Reshaping a minibinder against an acyl-CoA thioesterase

The target was an acyl-CoA thioesterase from Variovorax boronicumulans. The site was an exposed strand edge and the helical surface beside it.

The target sequence: MISSMETSDINQFNFTYRRNLELNFRDFDSFQHVNNGVYFLWFENARVNLSMEVLQIFKASALPITMANIGCQFLCPIKIGDCVWIEAGISKVSEKSFELTYRVHEKLNGLCAVGTSIQVYFDHQTGRSSIFPTEVKNQLLHHSALKKRIK

The starting binder, 92 residues long: SRYRVTATLESVERGRDEDGDIYYVFRFHAELTNLDTGEVVSVDIEIVYSDVNGIETVHLTPSDPDKFYYFQIMIRMLFDQLFRAMDRYLFG

A model of the two together, with the target as the first chain:
Amino acid sequence: MISSMETSDINQFNFTYRRNLELNFRDFDSFQHVNNGVYFLWFENARVNLSMEVLQIFKASALPITMANIGCQFLCPIKIGDCVWIEAGISKVSEKSFELTYRVHEKLNGLCAVGTSIQVYFDHQTGRSSIFPTEVKNQLLHHSALKKRIK
Amino acid sequence: SRYRVTATLESVERGRDEDGDIYYVFRFHAELTNLDTGEVVSVDIEIVYSDVNGIETVHLTPSDPDKFYYFQIMIRMLFDQLFRAMDRYLFG
């Protein structure tokens, strides 16, 4: 079944991580559209930077998380010369994992792609996943993008 | 280091959505081999493709999340192979 973008996901989140995206000539396919794989490189950069900021860790290799999966829904191709940016945020926190949501925007067409990734807590001493330590879970919850607005 | 990516098409599911458009779910297994060390990492990939929209979704699930650091090396090489395999299936 082909999934569609959920309107409720757009409206219920306030993503504060935002970065303009530089389009490099080698990012384009023969139709002058950004290669679908490049979106995953944008997501990985956002994932690492956001996670380091939230967990106050200053080296990517020290992050106590690993990635269980990542996906992208493509809504509109990005072309040479487009003005594009990514926003990202923690969209769900569970006992041993958290979800990041990514949105890629283009100035004229709006939302062009939606990504999600699931990160699990990884204990470097045991080499296995586990539930989050309380402090880590609290940091993730504090920076959750899920917003509640007074109507 | 030098790398090889191989992708194997494991299944294709074809159907019609509620609008009557044909869609395909391609499932691949891919491996990245470091030719200098012999280390192999793998990922499972699901791609939903429709005649109307082209590639709609892509999902990647590493077989061993602890080796995710190979991701950036793999990604560009991987998609070239996936698209060629899809093209062969769809268009002969």
């Amino acid at each position: 079944m082909i999934s569609s973008m959920e309107t409720s996901d757009i409206n219920q989140f306030n993503f504060t991580y935002r970065r303009n995206l530089e389009l490099n000539f080698r990012d384009f396919d023969s139709f002058q559209h950004v290669n679908n794989g490049v979106y995953f490189l944008w997501f990985e950069n956002a994932r690492v930077n956001l996670s380091m900021e939230v967990l106050q860790i200053f080296k990517a290799s020290a992050l106590p998380i690993t990635m269980a999966n990542i996906g992208c829904q493509f809504l509109c191709p990005i072309k040479i010369g487009d003005c594009v940016w990514i926003e990202a945020g923690i969209s769900k926190v569970s006992e041993k994992s958290f979800e990041l949501t990514y949105r890629v925007h283009e100035k004229l067409n709006g939302l062009c792609a939606v990504g999600t990734s699931i990160q699990v807590y990884f204990d470097h001493q045991t080499g296995r996943s586990s539930i989050f330590p309380t402090e880590v879970k609290n940091q993730l919850l504090h920076h959750s993008a899920l917003k509640k607005r007074i109507k | 280091s030098r790398y090889r990516v191989t992708a194997t098409l494991e299944s294709v599911e074809r159907g019609r959505d509620e609008d009557g458009d044909i869609y395909y779910v391609f499932r691949f297994h891919a491996e990245l081999t470091n030719l200098d060390t012999g280390e192999v990492v793998s990922v499972d990939i699901e791609i939903v493709y429709s005649d109307v929209n082209g590639i709609e979704t892509v999902h990647l699930t590493p077989s061993d999340p602890d080796k995710f650091y190979y991701f950036q090396i793999m990604i560009r090489m991987l998609f070239d192979q996936l698209f060629r395999a899809m093209d062969r299936y769809l268009f002969g």

At the outset, the binder's fourth strand paired with the target's strand around Ile70, Cys72 and Phe74, while its helix lay over the target's Gly37, Phe40 and Leu41. Every structure and every effect on binding here was computed, not measured. Each candidate was made by swapping binder residues in the parent, the best design up to that point.

For T61V/R76I, the predicted outcome was essentially no change in affinity. On the binder's strand, Val61 touched the target's Asn69 as threonine had. On its helix, Ile76 gave up a salt bridge to the target's Asp27 and a hydrogen bond to the Arg26 backbone, and leaned on Leu41 instead. Nonpolar contact may have offset the polar losses. The parent stayed.

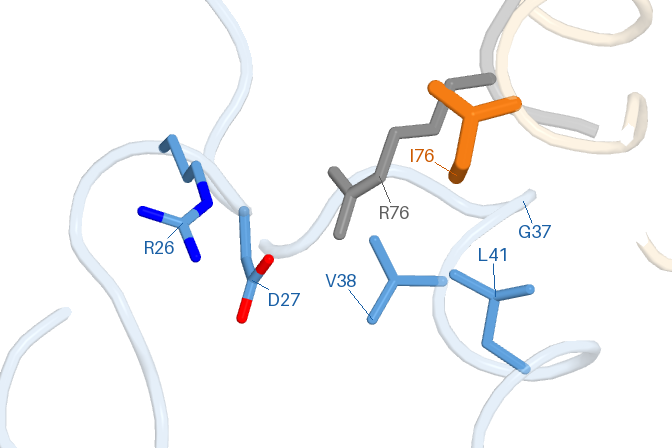
R76I near the target's Arg26, Asp27 and Leu41, with the old side chain gray, the new one orange and target residues blue. The close-ups each come from a single predicted structure, whose polar contacts are dashed; the discussion ignores those that don't recur across predictions.

I'd call P62T neutral for predicted binding. Proline, in the binder's fourth strand, had only grazed the target. Threonine has the backbone NH that proline lacks, and it made a backbone hydrogen bond with the target's Ala68. Extending the strand pairing brought no clear benefit, and the swap was dropped.

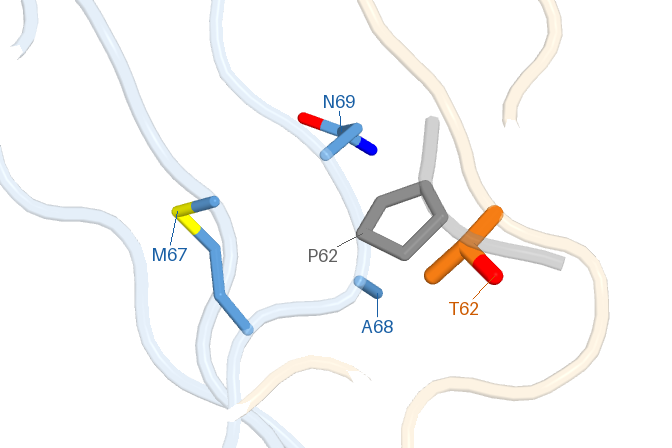
P62T beside the target's Met67, Ala68 and Asn69.

My reading of the model was that E56H left binding about unchanged. This strand position kept its backbone hydrogen bond with the target's Phe74, and histidine added contact with Gln73. The backbone seemed to matter more here than the side chain, and Glu56 remained.

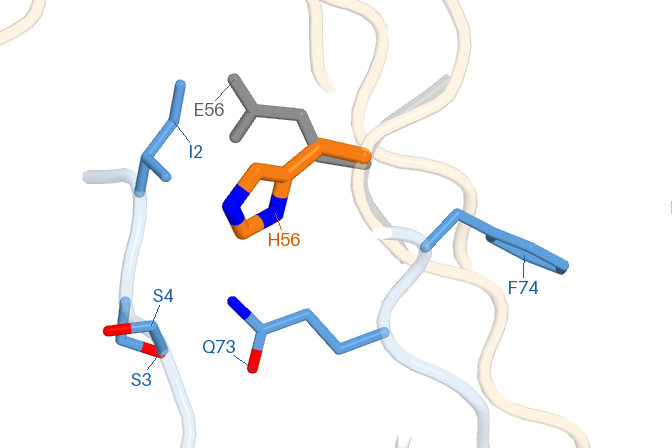
E56H with the target's Gln73, Phe74 and N-terminal residues.

Introduced into this binder, V58I was a predicted improvement. Like valine, isoleucine sat against the target's Phe40 and Phe74 and paired with the Cys72 backbone. Both side chains are beta-branched and suit a strand, but the extra carbon probably filled the space by those rings better. This became the parent.

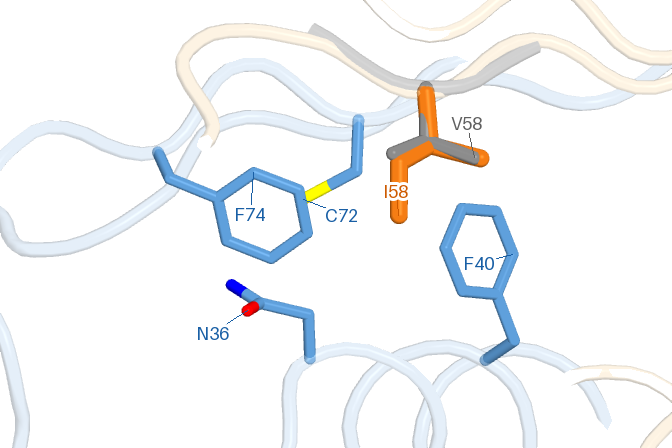
V58I among the target's Asn36, Phe40, Cys72 and Phe74.

For H59R/L60I, the predicted outcome was a gain of affinity. The binder's His59 had rested on the target's Gly71; the longer arginine also lay along Ile70 and hydrogen-bonded to Asn69 and Thr116. Next along the strand, Ile60 kept leucine's contact with the target's Phe40 and its backbone bond to Ile70. Arginine's reach was a plausible explanation, though the swaps were not separated. Both were carried forward.

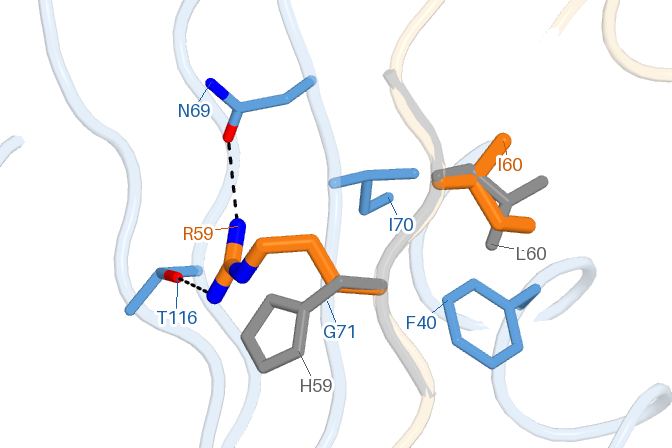
H59R/L60I with the target's Phe40, Asn69, Ile70, Gly71 and Thr116.

I'd call E56D/I60K/F79M a loser for predicted binding. The binder took a different pose, with no stable target contact at any swapped position. Strand bonds to the target's Phe74 and Ile70 went, as did the helix's contact through position 79 with Gly37 and Phe40. I suspected the lysine, since burying a charge against a phenylalanine is costly, but any of the swaps could have contributed. The parent stood.

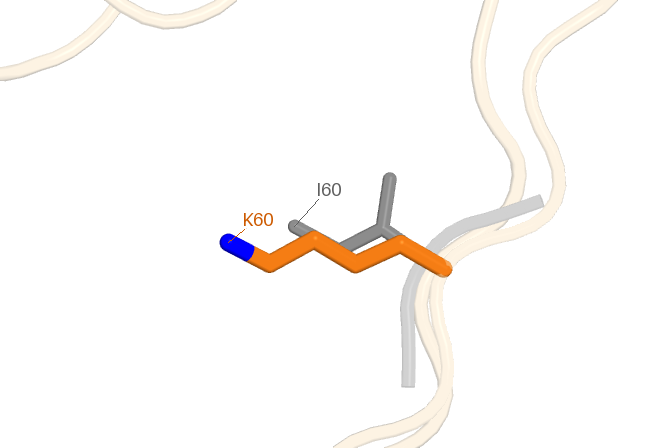
I60K, with the old binder laid onto the new pose and no target residue near enough to draw.

My guess from the computation was that D66N/F79L/F83I left binding much the same. In the binder's loop, Asn66 still touched the target's Phe122 but lost aspartate's hydrogen bonds to Ser129. On the helix, Leu79 kept the target's Phe40 without Gly37, and Ile83 hardly reached Asn36. New polar contacts, including one from the binder's Asp80 to the target's Asn35, may have compensated. None of the swaps was kept.

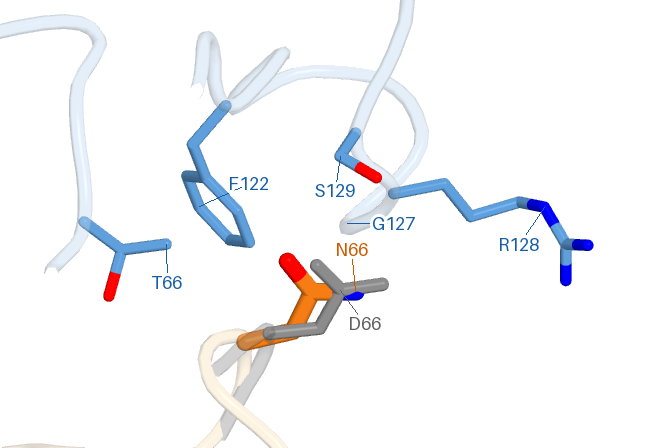
D66N near the target's Thr66, Phe122, Arg128 and Ser129.

In this parent, I55N was a large setback for predicted binding. At the start of the binder's fourth strand, isoleucine had nestled against the target's Asn36 and Phe74, whereas asparagine only brushed Phe74 and Leu75. This was a lone swap, so the position clearly mattered in the model, probably because a polar amide makes poor cover for an aromatic ring. Ile55 stayed.

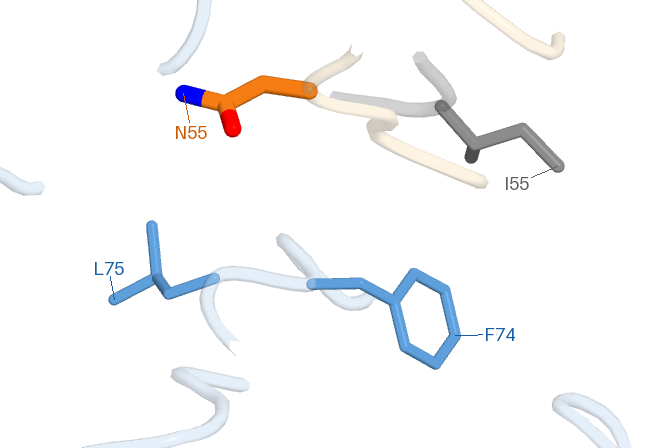
I55N by the target's Phe74 and Leu75, with the old binder laid onto the new pose.

For Y69L/F71V/Q72L, all on the binder's helix, the predicted outcome was higher affinity. Position 69 had no lasting target contact before or after. Val71 gave up phenylalanine's contacts with the target's Glu44, Met67 and Ile70. Meanwhile Leu72 spread over the target's Phe40, Leu41 and Glu44, where glutamine had met only Glu44. Leucine suits that largely greasy patch, although I could not credit it alone. This candidate became the parent.

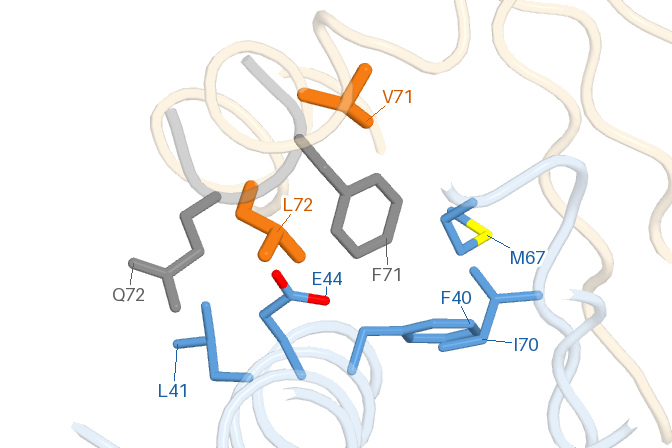
Q72L and F71V facing the target's Phe40, Leu41, Glu44, Met67 and Ile70.

I'd call E56R/R76L a loser in the predictions of binding. The binder's Arg56 kept the backbone bond with the target's Phe74, while Leu76 traded arginine's links to Arg26, Asp27 and Asn35 for contact with Phe40 and Leu41. The lost salt bridge was a tempting explanation, but the earlier candidate with Ile76 had lost it without penalty. The cause stayed uncertain, and the parent remained.

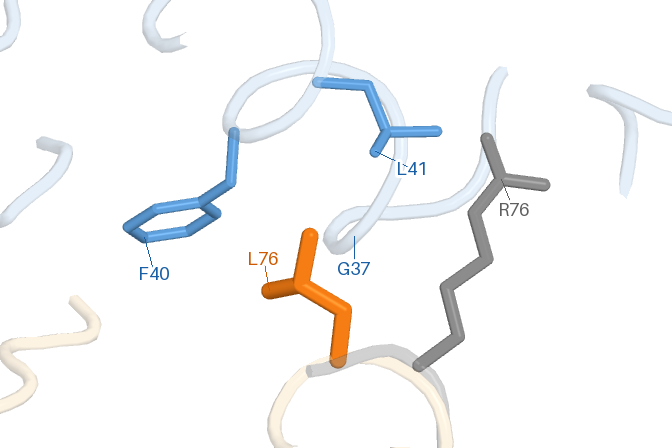
R76L near the target's Gly37, Phe40 and Leu41, with the old binder laid onto the new pose.

My reading was that I60F weakened predicted binding. Phenylalanine preserved the strand's backbone bond and its contact with the target's Phe40, and even added packing against Ile70. Elsewhere, the binder's Asp66 lost its hydrogen bond to the target's His124. The contacts did not fully explain the result, but the ring may have been too bulky for a space that accepted leucine and isoleucine. Ile60 was retained.

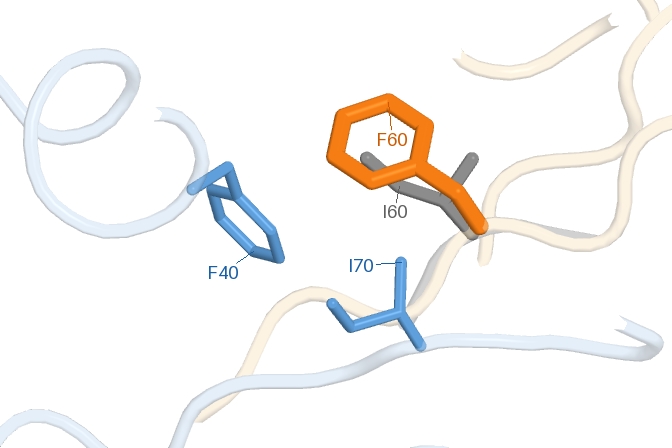
I60F against the target's Phe40 and Ile70.

Introduced together, E46Y/R59Q/P65F were a major setback for modelled binding. Tyr46, on the binder's third strand, scarcely reached the target's N-terminus. Gln59 held the target's Asn69 but lost arginine's contacts with Thr116, Ile70 and Gly71. In the binder's loop, Phe65 still met the target's Thr66 but exchanged Met67 for Ala68. The pose shifted and other strand contacts fell away, perhaps reflecting both a shorter side chain at 59 and the loss of proline's rigidity. The candidate was discarded.

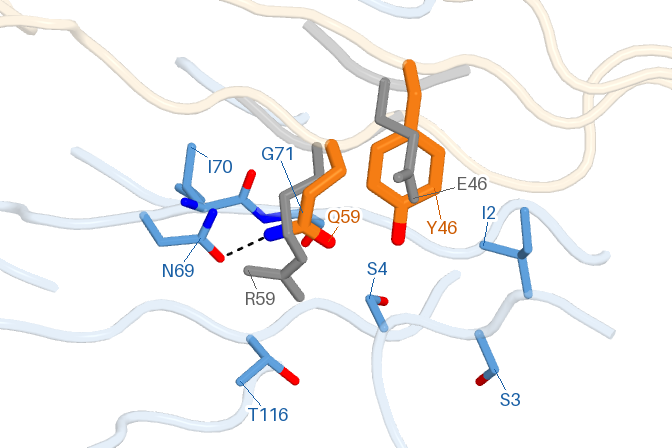
R59Q and E46Y with the target's Ile2, Ser3, Asn69, Gly71 and Thr116.

For T57K/R59Y/L72F, the predicted outcome was a loss of affinity. On the binder's strand, Lys57 touched the target's Gln73 as threonine had, but Tyr59 made only glancing contacts and no hydrogen bonds to Asn69 or Thr116. On the helix, Phe72 kept leucine's partners and added the target's Met67 and Ile70. That broader coverage did not rescue the candidate, possibly because arginine's bonds were worth more. The parent stayed.

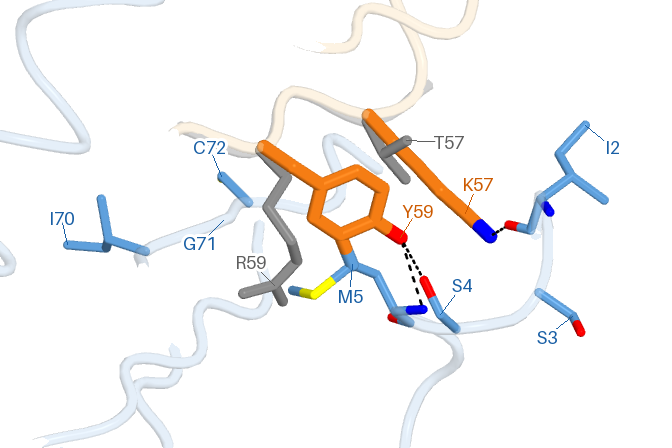
R59Y and T57K near the target's Ile70, Gly71, Cys72 and N-terminal residues.

I'd call I60R/D66E/F79Y a heavy loser for predicted binding. The pose changed, and the swapped positions lost their hold on the target: the strand's on Phe40 and Ile70, the loop's on Thr66 and His124, and the helix's on Asn36, Gly37 and Phe40. As with lysine, a positive charge at binder position 60 came with a different pose, which was suggestive but not an isolated test. Nothing was carried forward.

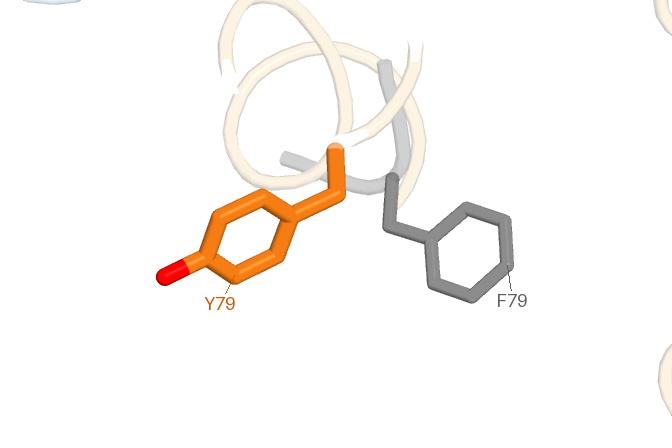
F79Y, with the old binder laid onto the new pose and no target residue within drawing range.

My guess from the model was that F79L left binding about where it was. On the binder's helix, leucine kept contact with the target's Asn36 but no longer reached Gly37 or Phe40. That agreed with the earlier candidate carrying Leu79, and suggested that an aromatic ring was not essential here. The parent kept phenylalanine.

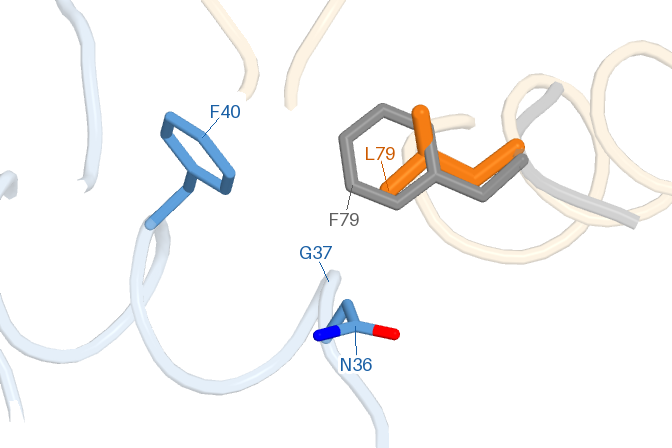
F79L beside the target's Asn36, Gly37 and Phe40.

Put into this binder, E46Y/I58A/P65F was a severe setback for predicted binding. No reliable pose emerged, so I could not read the new contacts. Alanine at strand position 58 would be expected to leave a gap by the target's Phe40 and Phe74. However, Tyr46 and Phe65 had also appeared together in another poor candidate, so the blame could not be assigned. The parent stood.

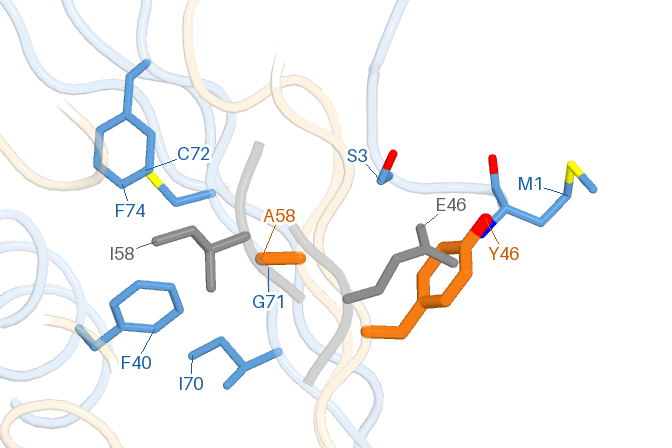
I58A and E46Y laid onto the earlier design's pose, near the target's Ser3, Phe40, Cys72 and Phe74.

For I58V/R59H, the predicted outcome was lower affinity. These swaps restored the starting residues at both strand positions. Val58 kept the same target partners as isoleucine, while His59 fell back to the target's Gly71 and lost the bonds to Asn69 and Thr116. This supported the value of the binder's Ile58 and Arg59 as a pair, and both stayed.

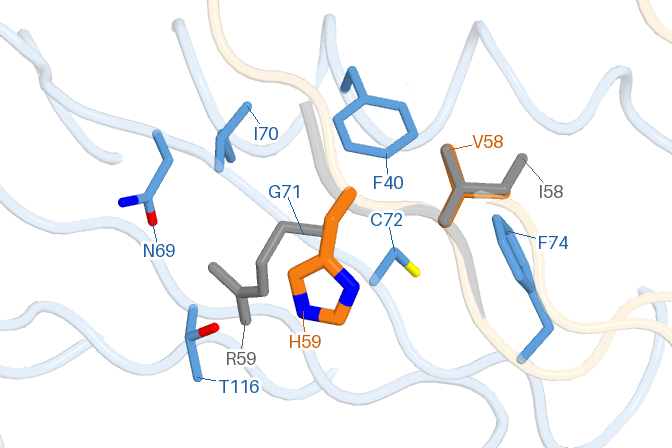
I58V/R59H with the target's Phe40, Asn69, Gly71, Phe74 and Thr116.

I'd call E46A neutral for modelled binding. On the binder's third strand, glutamate had made no persistent target contact, and alanine merely skimmed the target's Ile2. The position apparently lay outside the working interface, and the parent was unchanged.

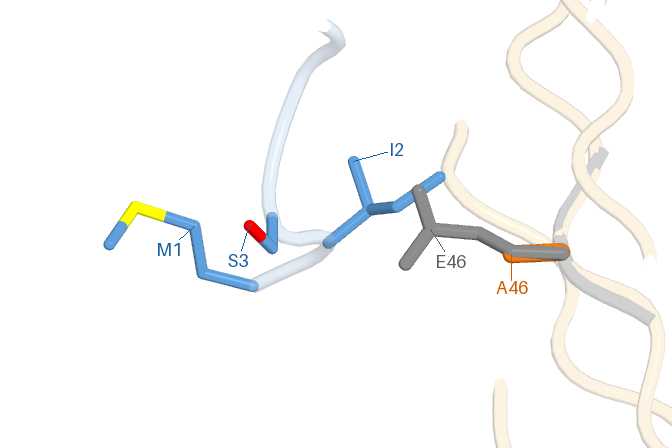
E46A near the target's Met1, Ile2 and Ser3.

The best design overall carried V58I/H59R/L60I/Y69L/F71V/Q72L. It was predicted to bind far better than the starting binder, with a confidently modelled interface.

Its sequence: SRYRVTATLESVERGRDEDGDIYYVFRFHAELTNLDTGEVVSVDIEIVYSDVNGIETIRITPSDPDKFLYVLIMIRMLFDQLFRAMDRYLFG

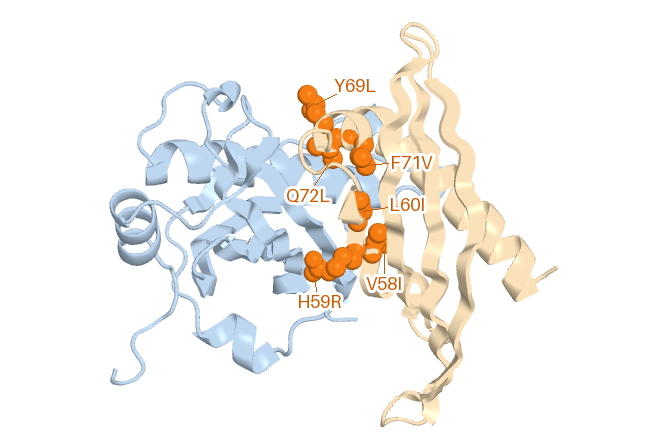
The whole final complex, with the target pale blue, the binder pale orange and side chains that differ from the start as orange spheres.

So what did this target want? The predictions favored a binder strand paired through positions 56, 58 and 60 with the target's Phe74, Cys72 and Ile70. They favored isoleucine at binder positions 55 and 58, and a medium-sized aliphatic residue at 60, together covering the target's Phe74 and Phe40. At binder position 59 they favored arginine, reaching the target's Asn69 and Thr116. On the helix, the best combination put Leu72 over the target's Phe40 and Leu41 and kept Arg76 by Asp27, while position 79 accepted phenylalanine or leucine.

The predictions argued against asparagine at binder position 55 and phenylalanine at 60. Less directly, since other swaps came along, they disfavored a positive charge at 60, alanine at 58, and replacing Arg59 or Pro65. Added contacts alone did not guarantee better predicted binding; how well a side chain fitted its place seemed to matter more.